# Nanobody variants against a Paenibacillaceae DUF402 domain-containing protein

Target, the DUF402 domain-containing protein: MPKYEIFKQDNWNMILADVKGTKIEVLEISSEWGEDKHVFYSRPEMMHWVHSHYKPEEFVGRDQEYEQIIENFKKI

Starting nanobody, numbered sequentially along the chain: QVQLVESGGALVQPGGSLRLSCAASGFTVEILIMRWYRQAPGKEREWVAGIISSFDYISYEDSVKGRFTISRDDARNTVYLQMNSLKPEDTAVYYCAARAFDSRTSTLSPWYWGQGTQVTVSS

Backbone model:
Amino acid sequence: MPKYEIFKQDNWNMILADVKGTKIEVLEISSEWGEDKHVFYSRPEMMHWVHSHYKPEEFVGRDQEYEQIIENFKKI
Amino acid sequence: QVQLVESGGALVQPGGSLRLSCAASGFTVEILIMRWYRQAPGKEREWVAGIISSFDYISYEDSVKGRFTISRDDARNTVYLQMNSLKPEDTAVYYCAARAFDSRTSTLSPWYWGQGTQVTVSS
């Protein structure tokens, strides 16, 4: 089953995705707020969440990181 | 009663090897994240190695890469840390920690911690 490293700054700050059939699981790991896991049942559902969840105003000074995250989710 | 029990800590000579075990019991939902930490006297607890089971993702702290190997046995609900080429600076109490995911509620558990196992590397 395909597994994706969406983003990794270090072992404490990364975003992973795993695809199991139509089901997509996303795990966020952050040194600031911990961990959170999200489950989606289609690519469109995931991409809707991605655009709502990752906001450009939260990435001021980190535009390359934002773009990497968005582009890597698109490759799923 | 969720429980994590470490075992395998011992006194060994530099260059020696140990295998630590972390046996998990009482979990009624998927264990998602398992990690090994260590704490030397007078130092902060530090992350050593981790496994994210459903993602088959394994990672290591830089100072142990190539020497330590994390693995798991799903049938025994146990995670191992194989430690080779041990150095005096590896001396610490080693803790395992785990976080479970309940797919019914889409929630992560708090971190559960074991009590630790002492590893001493000395001539």

All structures and binding effects here came from computation rather than measurement.

## CDR2 and CDR3 against the target's strands

The first candidate carried F55Y in CDR2, and its predicted grip on the target loosened. F55 had rested against target L16, A17, D18, E25 and L27, whereas the tyrosine variant could not be placed reliably. The added hydroxyl may have been hard to accommodate on this partly nonpolar patch.

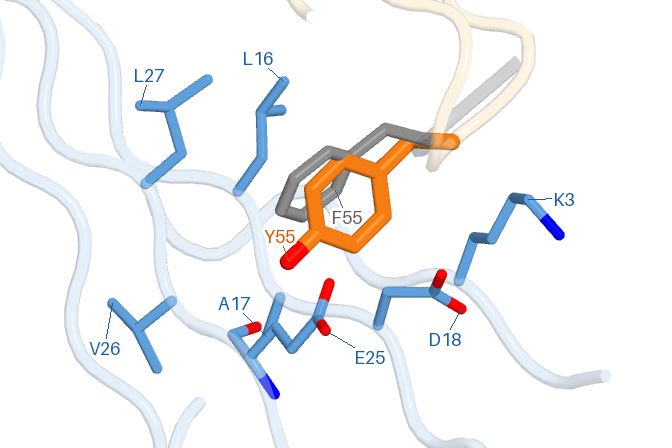
F55Y laid onto the earlier design's pose, with the old side chain gray, the new one orange and target residues including L16, D18, E25 and L27 blue. Dashes in these pictures mark polar contacts in a single prediction; only those that persist from model to model count as bonds in the text.

For binding to the target, F101M in CDR3 was predicted to be detrimental. F101 had lain against target K37, and the methionine variant gave no dependable structure. A flat ring may cover lysine's hydrocarbon stem better than a flexible chain does.

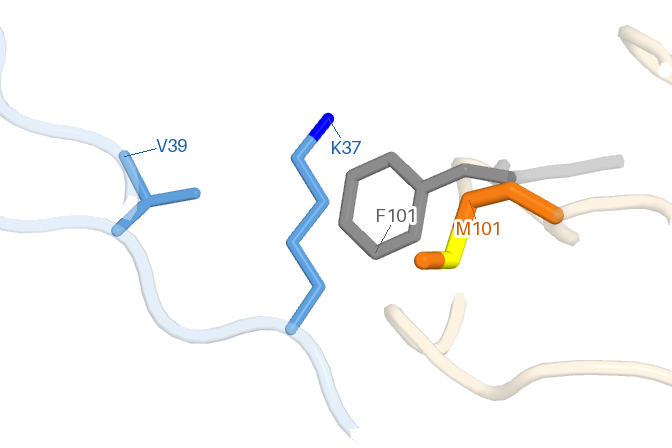
F101M beside target K37 and V39.

As a result of R99N in CDR3, predicted affinity increased greatly. R99 had formed a salt bridge with target E35. N99 only grazed that glutamate, but binder W111 now lay against it as well as hydrogen-bonding to it. With binder R35 already paired to E35, a second arginine may have added more crowding than attraction. This candidate became the current lead.

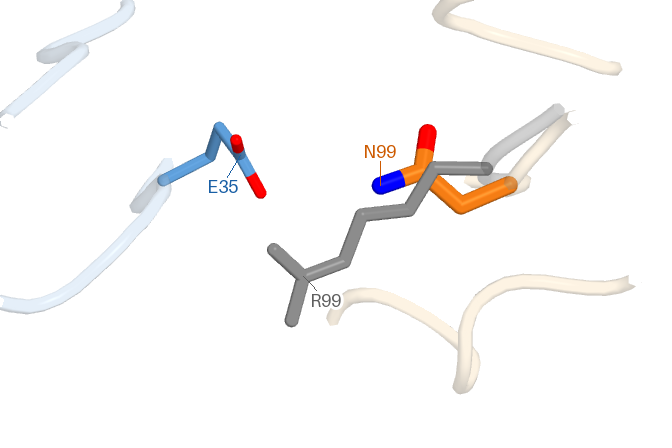
R99N beside target E35.

Relative to the current lead, S103E in CDR3 made the modelled interaction stronger. Serine had made no consistent contact, while glutamate reached target K23 to form a salt bridge. That attraction apparently outweighed repulsion from nearby target E25. The change was carried forward.

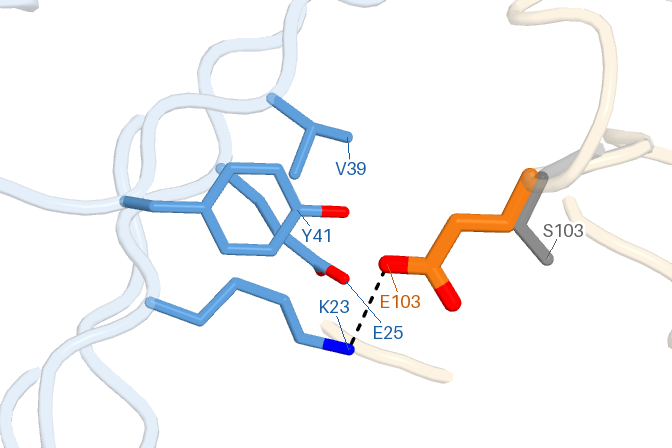
S103E with target K23, E25, V39 and Y41.

The binder bearing S54F in CDR2 was predicted to engage the target less tightly than the current lead did. S54 had only skimmed a cluster of charged target residues. Phenylalanine settled against target D18, E25 and L27, but binder F55 lost E25 and L27 and met target K3 instead. The neighbouring rings seemed to compete for one surface.

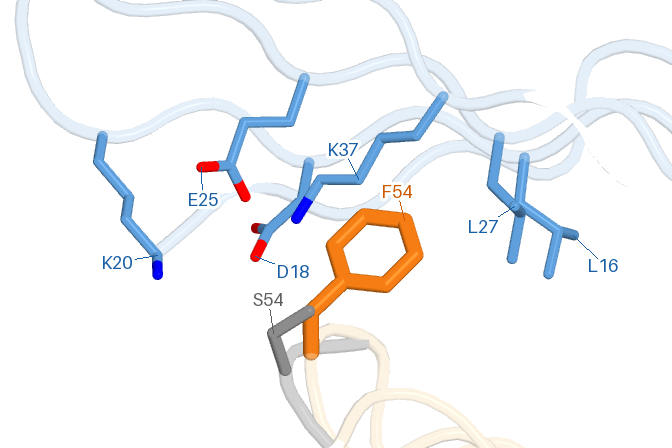
S54F with target residues including D18, E25 and L27.

## CDR3 and the charged surface

With W111D, the variant's computed grip loosened sharply. Tryptophan had both covered target E35 and hydrogen-bonded to it. No trustworthy arrangement emerged for aspartate, which would remove the ring and its donor and probably bring two negative charges together.

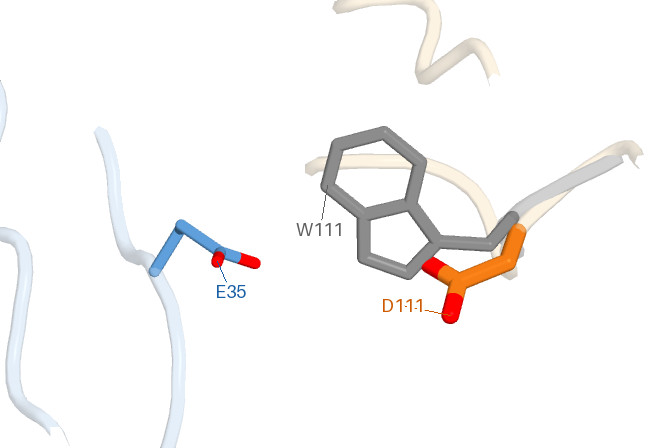
W111D laid onto the earlier design's pose, beside target E35.

For predicted binding, E103R was strongly detrimental. E103 had paired with target K23, and the arginine variant found no convincing fit. Reversing the charge presumably turned that attraction into repulsion, with nearby target E25 unable to compensate.

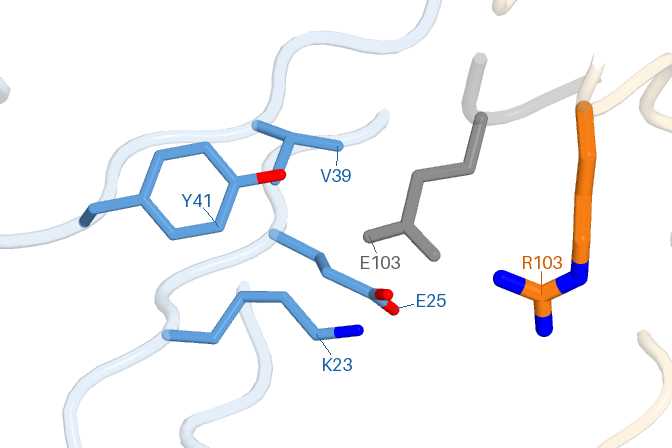
E103R laid onto the earlier design's pose, with target K23, E25, V39 and Y41.

As a result of L108N, expected affinity decreased steeply. Leucine had lain along target E35 and D36, and asparagine exchanged this for a hydrogen bond to D36. Even acidic residues offer carbon surface, and covering it appeared to matter more here than adding a polar bond.

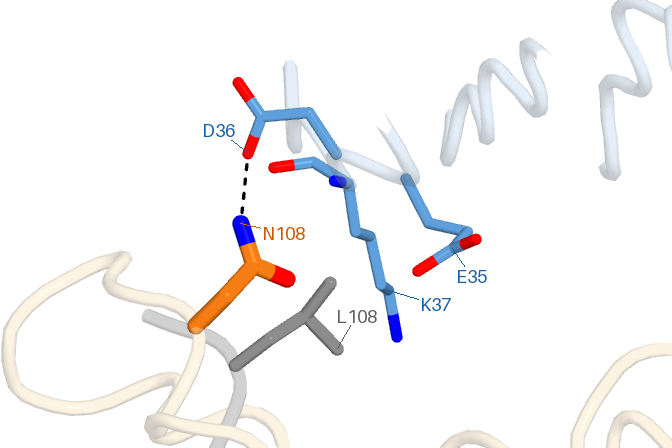
L108N with target E35, D36 and K37.

Relative to the current lead, L108S made the predicted interaction far weaker. Serine hydrogen-bonded to the backbone of target E35 but gave up leucine's close fit, again suggesting that a polar bond was a poor substitute. Farther off, binder D56 lost its contact and salt bridge with target K3, while binder Y57 gained a hydrogen bond to target E5.

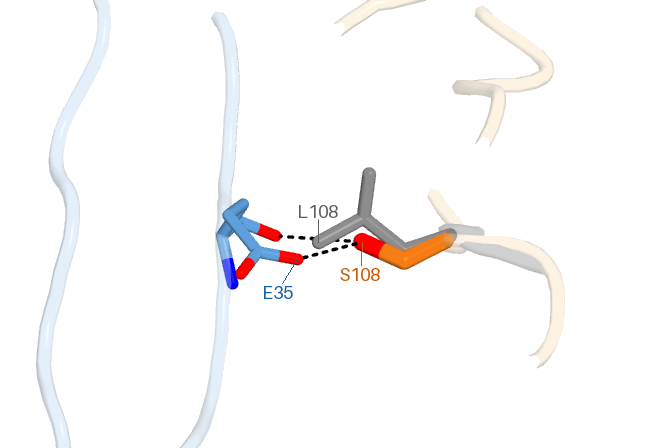
L108S beside target E35, with the old binder laid onto the new pose.

The binder bearing L108W was computed to engage the target much less tightly than the current lead did. Leucine's fit against target E35 and D36 gave way to an uncertain placement. Tryptophan was probably too bulky, which suggested that size mattered here along with nonpolar character.

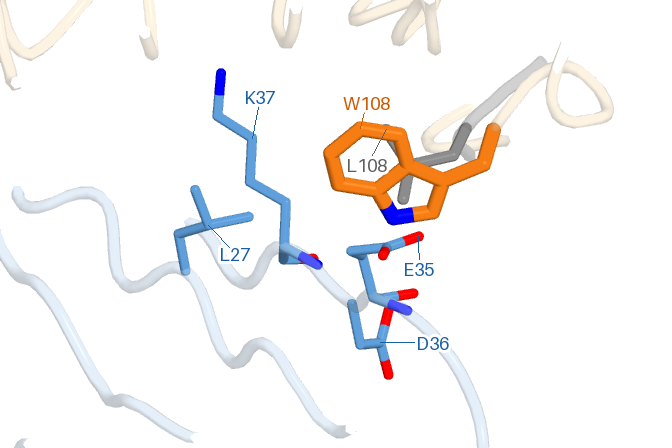
L108W with target L27, E35, D36 and K37.

The modelled grip of the W111R variant loosened greatly. Like tryptophan, arginine lay against target E35, and it formed a salt bridge there. Binder N99 also gained a hydrogen bond to E35, while binder L32 lost touch with target K37. These mostly favorable-looking contacts did not explain so large a loss.

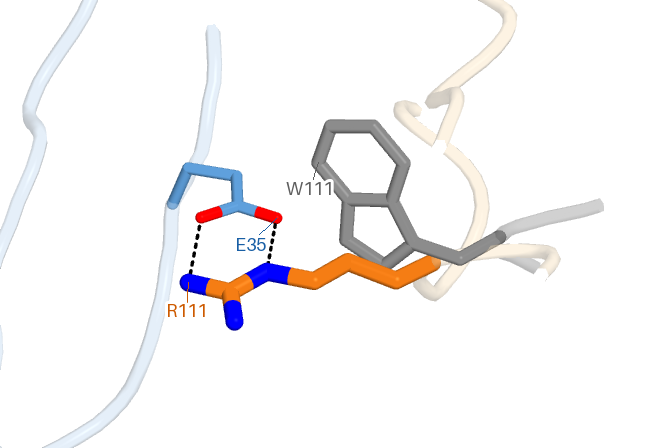
W111R beside target E35.

## CDR2 and CDR1 contacts

For binding to the target, F55H in CDR2 was predicted to be highly detrimental. Phenylalanine had spanned the patch that includes target L16 and L27, whereas the histidine variant's position was unresolved. As with tyrosine, a more polar ring seemed ill suited to those leucines.

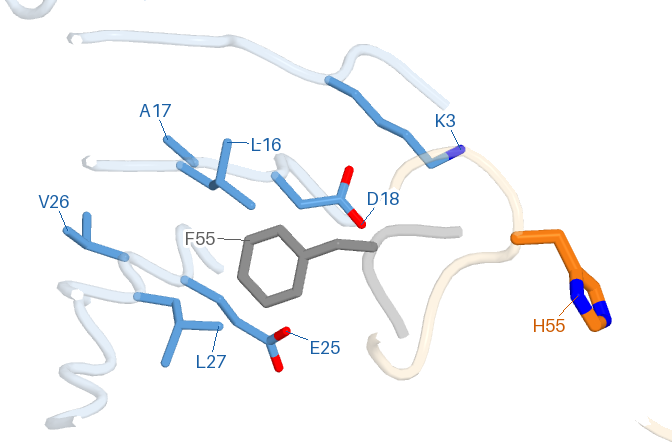
F55H laid onto the earlier design's pose, with target residues including L16, D18, E25 and L27.

As a result of S54Q in CDR2, computed affinity increased. Where serine had hardly reached the surface, glutamine hydrogen-bonded to target D18, E25 and K37 and made a backbone hydrogen bond with target K3. Its longer reach and an amide that both donates and accepts likely suited these mixed charges. Binder Y57 and S59 also gained contacts with target N11, although binder D56 lost its salt bridge to K3. The change joined the current lead.

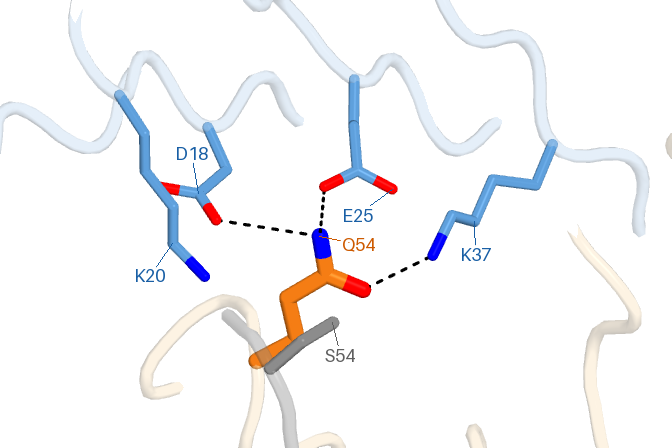
S54Q with target D18, K20, E25 and K37.

Relative to the current lead, I33K in CDR1 made the expected interaction much weaker. Isoleucine had rested against target E35, and the lysine variant yielded no reliable complex. Although opposite in charge to E35, lysine may have been costly to bury at a site already served by binder R35.

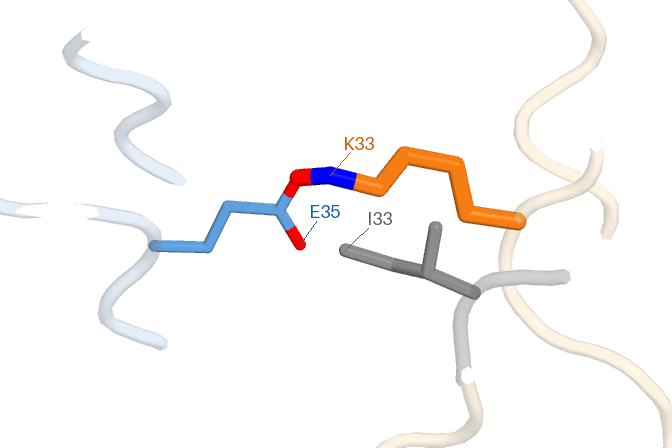
I33K beside target E35.

The binder bearing L32I in CDR1 was predicted to hold the target less tightly than the current lead did. Leucine had pressed against target K37, which isoleucine only brushed, though binder I33 gained contact with target L27. Branching closer to the backbone probably cost some reach toward the lysine.

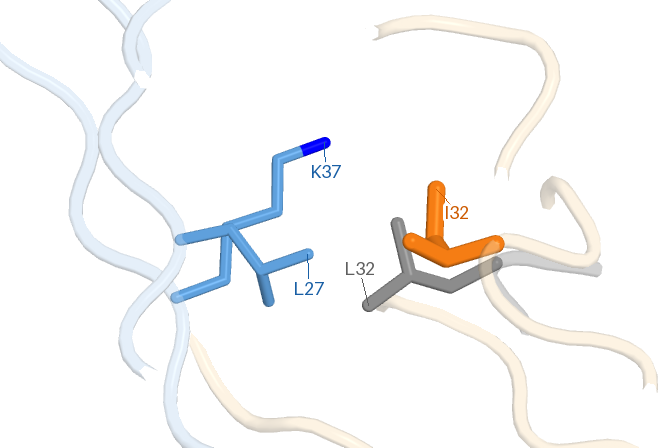
L32I with target L27 and K37.

With Q54Y in CDR2, the predicted grip loosened drastically. Glutamine had hydrogen-bonded to target D18, E25 and K37, while the tyrosine variant could not be positioned with any certainty. Together with S54F, this suggested that a large, rigid ring fitted poorly here.

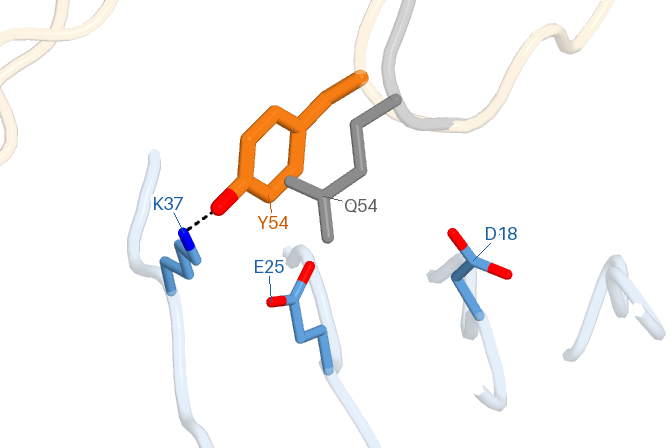
Q54Y with target D18, E25 and K37.

## The whole interface

The best design combined S54Q, R99N and S103E. It was predicted to bind far better than the starting nanobody, with moderate confidence in its modelled interface.

Final sequence: QVQLVESGGALVQPGGSLRLSCAASGFTVEILIMRWYRQAPGKEREWVAGIISQFDYISYEDSVKGRFTISRDDARNTVYLQMNSLKPEDTAVYYCAANAFDERTSTLSPWYWGQGTQVTVSS

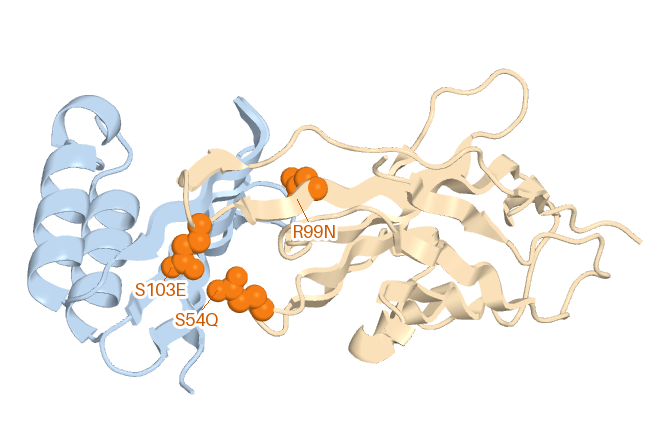
The final complex, with the target pale blue, the binder pale orange and the side chains changed by S54Q, R99N and S103E as orange spheres.

Around target E35, the predictions favored a snug, largely uncharged surround: binder I33, a medium-sized nonpolar L108, a hydrogen-bonding ring at W111 and a compact N99, with R35 supplying the salt bridge. They also favored binder F55 as a nonpolar ring over target L16 and L27, and binder L32 and F101 against target K37. Polar side chains were preferred where they reached matching partners, with binder Q54 among target D18, E25 and K37, and an acidic E103 facing target K23. Binder R35, W47 and Y57 contacted the target loop containing N11 and W12, but were never varied.

The predictions argued against positive charge at binder positions 33, 99, 103 and 111, an acid at 111, aromatic rings at 54, more polar rings at 55, and either small polar or oversized residues at 108. Even the conservative changes L32I and F101M weakened predicted binding, so shape appeared to count as well as chemistry.